The target was the BolA protein from Pseudomonadota: MGMKDAIAAKLTAGLSPTHLSVTDESDRHIGHSGWREGGETHFRVDITSPAFAGKSRIERHRMVNALLAEEFARGMHALAVTARAPGE

The starting binder was this nanobody, numbered sequentially along the chain: EVQLLESGGGEVQPGGSLRLSCAASGFTVSDYLMSWYRQAPGKQREWVSIIWPSGSTSYAESVKGRFTISRDNAKNTLYLQMSSLRAEDTAVYYCARFTIRGVAELVFRPDYYWGQGTLVTVKP

The two are predicted to dock like this:
């Protein structure tokens, strides 16, 4: 399972989102500092989940990052996150 | 001051076992994501295993079933029990504490403190 699919699966299982978009942006960094062979180093997540209701932006980011700790450990260099509750 | 000191490396025959230790100071190991990494000569450092503050664990596929990460909170020490060792396990093993840090609006990166490493050599 590639890292993009792993991210999507973990966020789906952990947060039951009503909207989820996971984008591998690694190709925008080919040949730059931080790039490495094989890609899968830079991702963007847009996620809407009822689990975020009543949570601050800091708490929402902590929830997402905690679910993806393994992906960071495996080599994800950067994650861009937009986290919304339904109706936001 | 955060410090991590690995020990327990050495030479071992194929199929053998070693236990690596990582003594930590300046923080409480059970409060952080703790990991083992390894680096073979001429290769990139690769992830081996992670333990969450909760005690949950995960492993790279190449070591699953052979390696066990654990910690002793009273000794503030992280461990890696390695068994069924193979030639491809030869590497310098590093322990690391990591957090996920905001580096720009909505952008996050891992932030590591590294130990100095301990060499594991599995004889051919």

The structures and binding outcomes that follow were all predicted by computation, not measured.

We began with R109->P in the binder's CDR3 loop, where arginine rested against the target's H77 and A78. Computed against the starting design, our baseline, this was strongly negative for binding. The mutant could not be placed reliably on the target. Proline restricts the backbone and may have distorted the loop.

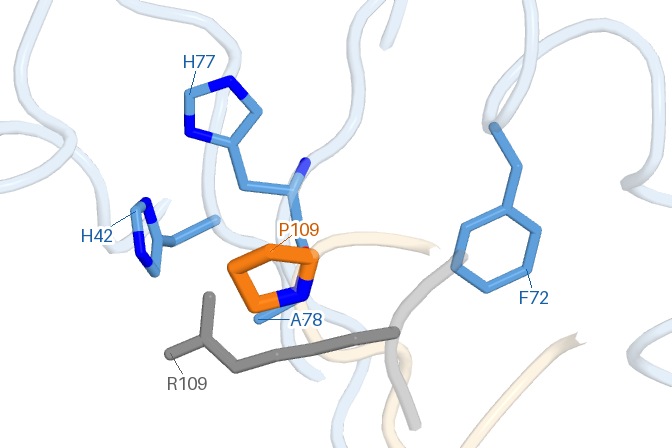
R109->P laid onto the baseline pose near target H42, F72, H77 and A78, with the old side chain gray, the new one orange and target residues blue. Throughout, dashed lines are the polar contacts of just the one model drawn; the text goes by what most predictions agree on, which may be fewer bonds.

F98->N replaced a CDR3 ring that lay against the target's A69, F72 and A73. This mutant was predicted to be a far worse binder than the baseline. No dependable complex emerged, perhaps because a small polar amide could not cover that nonpolar patch.

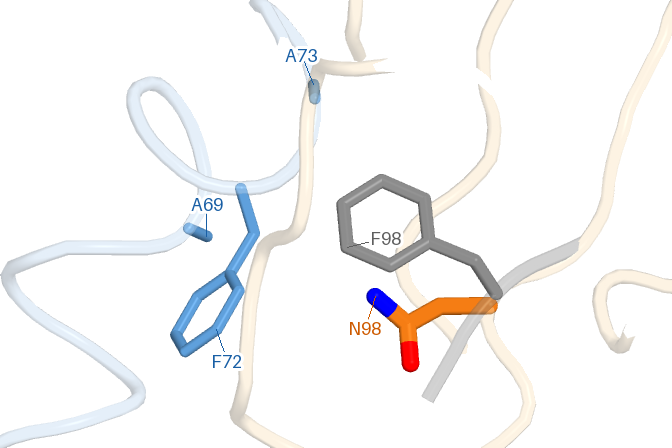
F98->N laid onto the baseline pose, with target A69, F72 and A73.

V107->A shortened a CDR3 residue that only grazed the target's A78, L79 and A80. Applied to the baseline, it disfavored predicted binding. Alanine still brushed L79 and A80 but no longer reached A78, suggesting that even light coverage of this strand was useful.

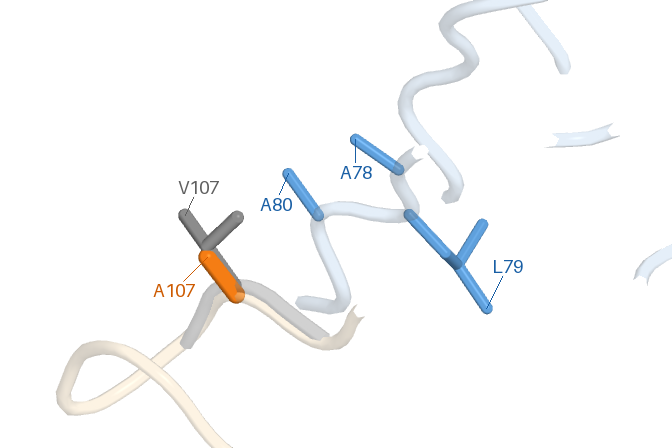
V107->A beside target A78, L79 and A80.

L106->W enlarged a CDR3 residue whose backbone hydrogen-bonded to that of the target's V81. In this mutant, the modelled interaction was roughly preserved, and leucine stayed. Tryptophan kept the bond and leaned on the target's R57, apparently for little net benefit.

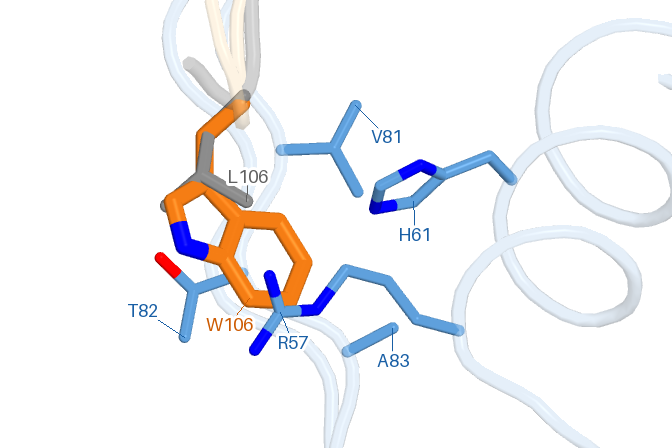
L106->W with target R57, H61, V81, T82 and A83.

Over in CDR1, L33->Y changed a residue that sat against the target's A69. The mutant was predicted to engage the target more strongly, and it became the baseline. Tyrosine touched the same alanine, while the binder's F108 lost contact with the target's N65. The ring may have covered the helix better, but the contacts alone did not explain the gain.

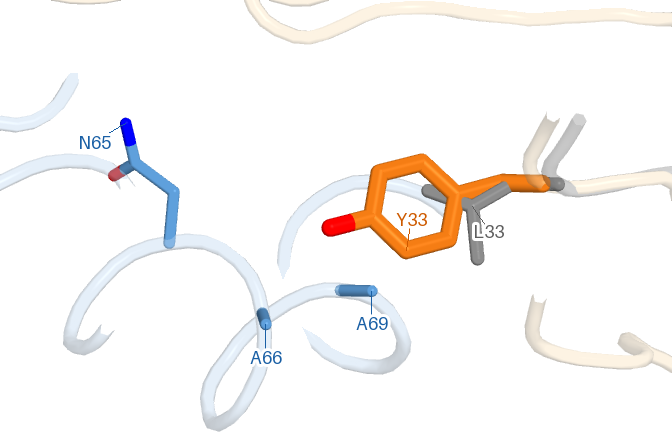
L33->Y with target N65, A66 and A69.

Next came L106->I. In this baseline, leucine touched the target's R57 as well as bonding to V81. The computed effect was positive for binding, and the substitution was carried forward. Isoleucine kept the backbone bond but left R57, and the binder's F108 regained the target's N65. A subtle reseating of the loop may have helped.

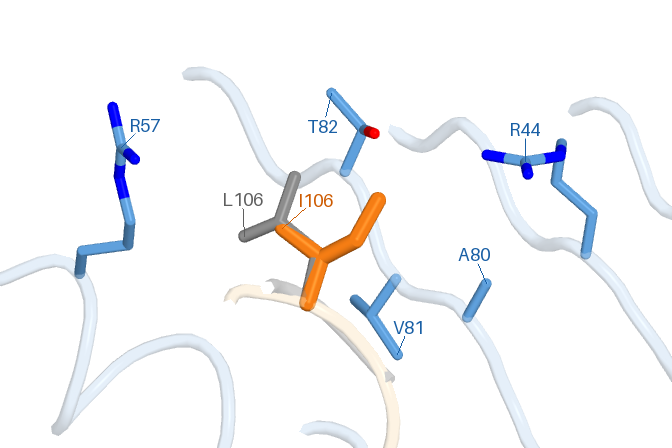
L106->I with target R44, R57, A80, V81 and T82.

P110->M replaced a CDR3 proline nestled against the target's F72 and H77. The prediction was a far worse binder than the baseline. Methionine held on to F72 but lost H77. Its flexible chain probably supplied neither the compact shape nor the backbone restraint of proline.

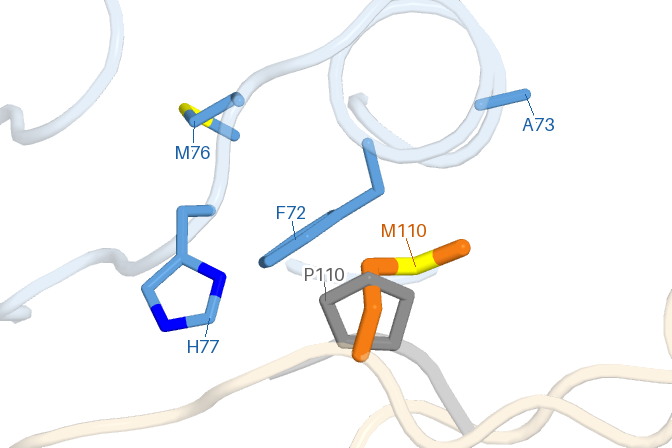
P110->M with target F72, A73, M76 and H77.

I100->H altered a CDR3 side chain that contacted the target's N65, A69 and F72. Applied to the baseline, it heavily disfavored binding in the model. With no trustworthy placement of the mutant, we could only infer that a flat, polar ring suited this largely nonpolar spot poorly.

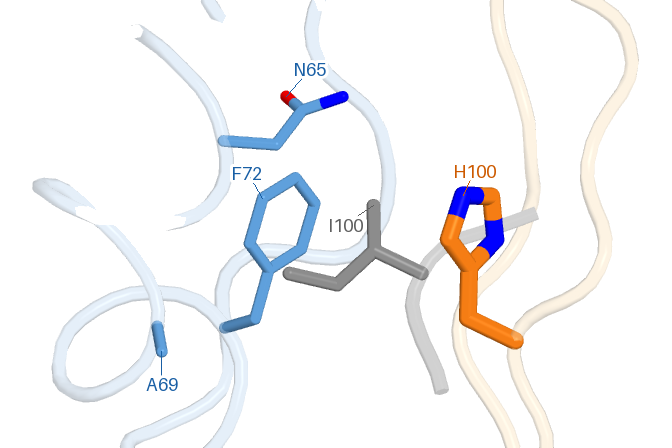
I100->H laid onto the baseline pose, with target N65, A69 and F72.

Y112->F removed the hydroxyl from a CDR3 ring that just skimmed the target's F72 and A73. The predicted interaction was strengthened, and F112 joined Y33 and I106 in the baseline. Phenylalanine made the same faint contacts, which left the cause unclear. Possibly the hydroxyl had been awkward to accommodate beside a nonpolar patch.

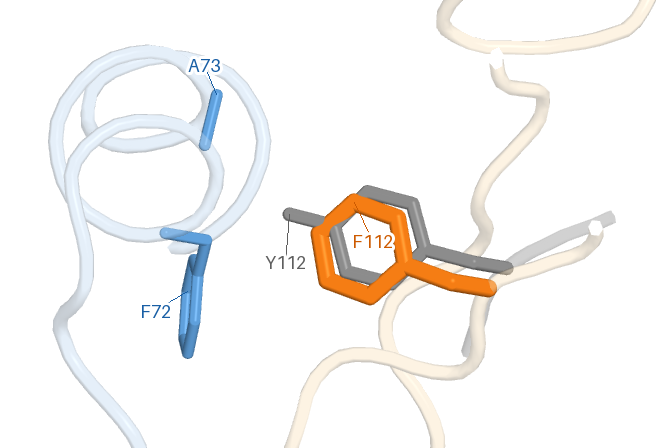
Y112->F near target F72 and A73.

I106->D put a negative charge where the binder's isoleucine made a backbone bond to the target's V81. The mutant was expected to engage the target about as strongly as the baseline did, so isoleucine remained. Aspartate kept that bond, adding a salt bridge to the target's R57 and a hydrogen bond to its H61. The cost of stripping water from the charge may have cancelled those gains.

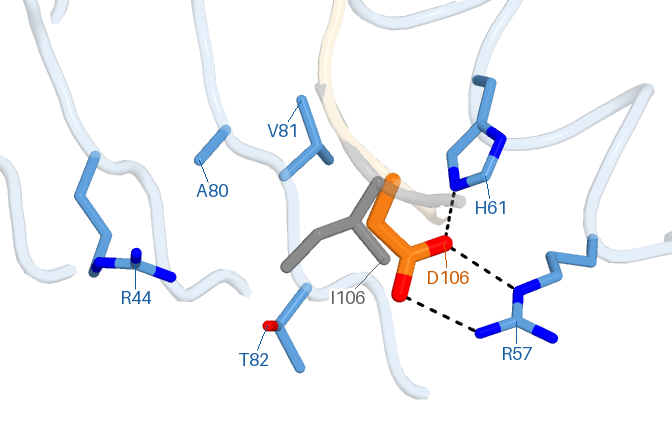
I106->D with target R44, R57, H61, A80, V81 and T82.

P110->M then came up again, now alongside F112, with the proline still against the target's F72 and H77. Computed against this baseline, it was sharply negative for binding. Methionine once more kept only F72, suggesting a local problem that the change at binder position 112 did not relieve.

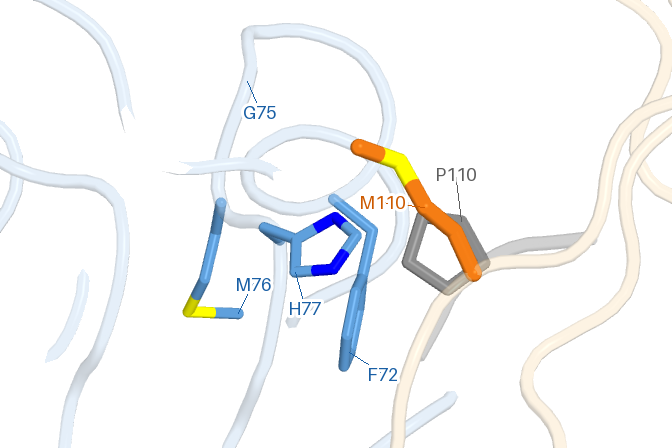
P110->M with target F72, G75, M76 and H77.

In CDR2, S58->F replaced a serine that hydrogen-bonded to the target's E70. This mutant was modelled as a much poorer binder than the baseline. The ring lay against E70 without that bond. The binder's I50 also lost the target's A69, and its W52 lost a hydrogen bond to the backbone of target A66, so the added bulk probably displaced its neighbors.

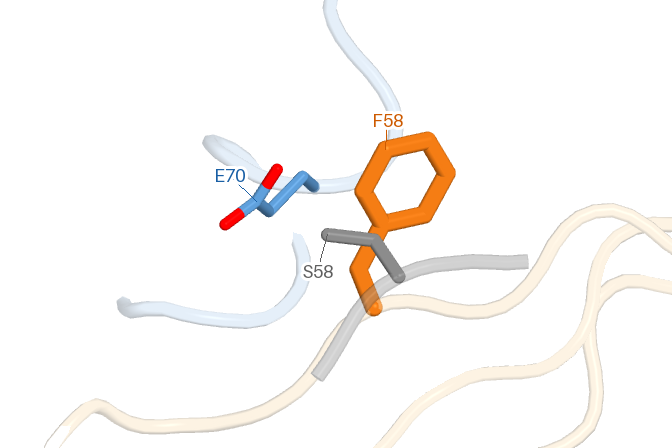
S58->F beside target E70.

R109->Y changed a binder arginine that by now rested only on the target's A78. Applied to the baseline, it disfavored computed binding. Tyrosine reached both H77 and A78, and the binder's E105 gained a backbone hydrogen bond with target H61, but binder I100 lost target A69. That loss on the helix may have outweighed the additions.

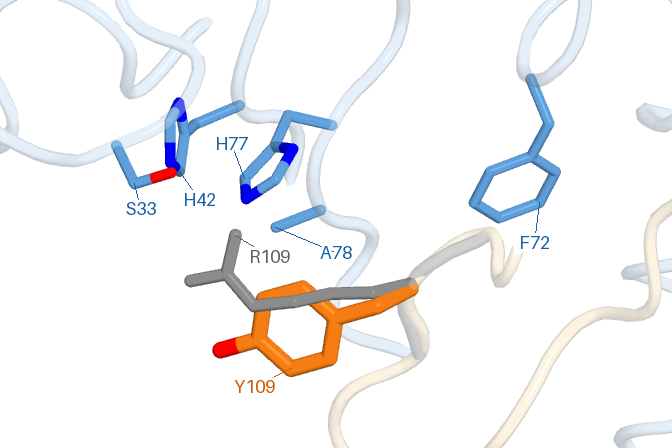
R109->Y with target S33, H42, F72, H77 and A78.

P110->I put a branched side chain in place of the binder proline touching the target's F72 and H77. The predicted interaction was greatly weakened. Isoleucine kept F72 and made a backbone hydrogen bond with H77, but no longer nestled against it. As with methionine, hydrophobic bulk seemed unable to stand in for the proline ring.

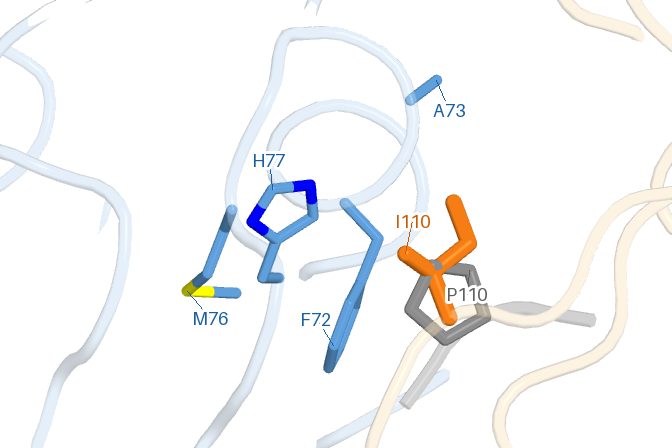
P110->I with target F72, A73, M76 and H77.

I50->L rearranged a CDR2 side chain in contact with the target's A69. In the model, the mutant engaged the target about as strongly as the baseline, and it was not kept. Leucine touched both A69 and E70, so this spot apparently had room for either shape.

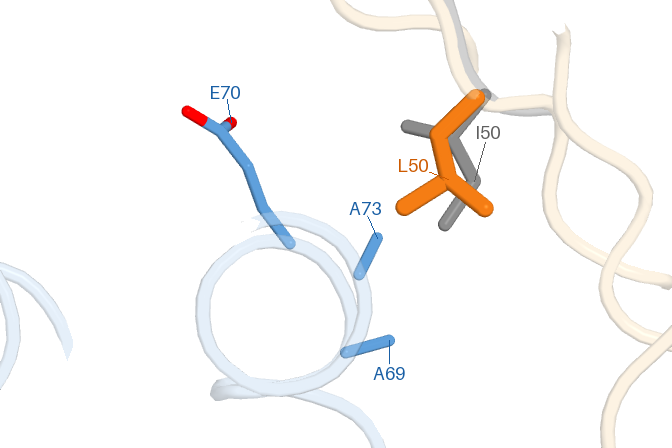
I50->L with target A69, E70 and A73.

I100->L made the same exchange in CDR3, where isoleucine met the target's N65, A69 and F72. The computed effect was strongly negative for binding. Leucine kept N65 and F72 but lost A69. Although binder I106 picked up target A80, binder F108 came away from target N65 and V81. Together with the histidine result, this suggested that isoleucine's particular shape helped seat the loop.

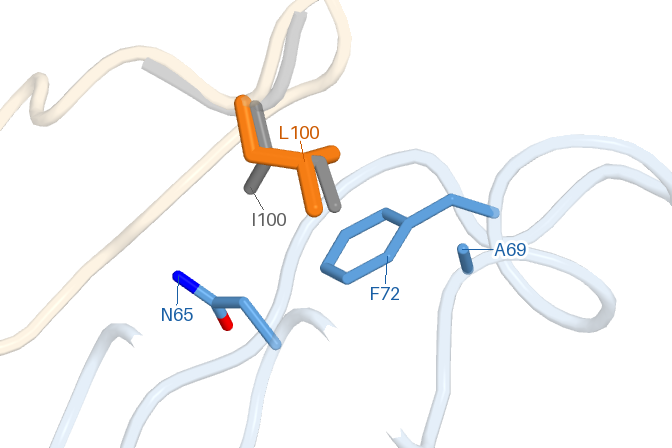
I100->L with target N65, A69 and F72.

The best design overall carried L33->Y, L106->I and Y112->F, and was predicted to bind far better than the start, with a confidently modelled interface. Its sequence was: EVQLLESGGGEVQPGGSLRLSCAASGFTVSDYYMSWYRQAPGKQREWVSIIWPSGSTSYAESVKGRFTISRDNAKNTLYLQMSSLRAEDTAVYYCARFTIRGVAEIVFRPDFYWGQGTLVTVKP

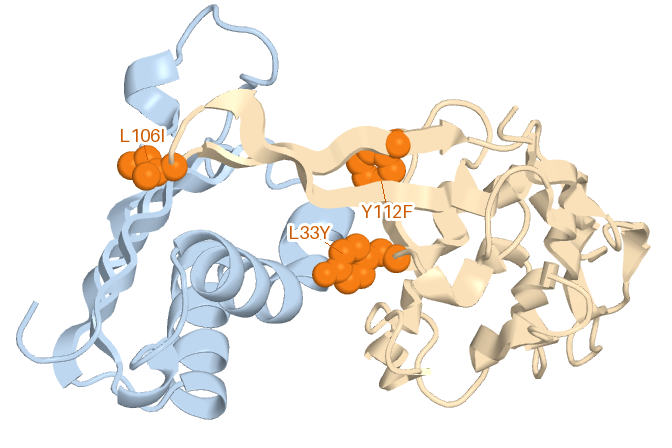
The whole final complex, with the target pale blue, the binder pale orange and the side chains that differ from the start as orange spheres.

So what did this target want from a binder? The predictions favored close nonpolar coverage of its helical patch at A69, F72 and A73. The binder supplied an aromatic ring at F98, a beta-branched side chain at I100 and a compact proline at P110, which also reached target H77. Around these, tyrosine was preferred at 33 and phenylalanine at 112, while 50 accepted isoleucine or leucine. The small hydroxyl side chain of binder S58 suited target E70. The binder's Y37, W47 and W52 also met this helical surface, but were never varied.

Along the target's strand, the favored design paired the backbones of binder I106 and F108 with target V81 and L79, with binder E105 forming a salt bridge to target R57 nearby. Binder position 106 was tolerant, with isoleucine and aspartate faring best. Valine did better than alanine at 107, and arginine better than tyrosine or proline at 109.

The predictions argued against polar replacements at binder positions 98 and 100, even leucine at 100, a bulky ring at 58, and either introducing proline at 109 or removing it at 110. They favored preserving the fit of CDR3 over simply adding contacts.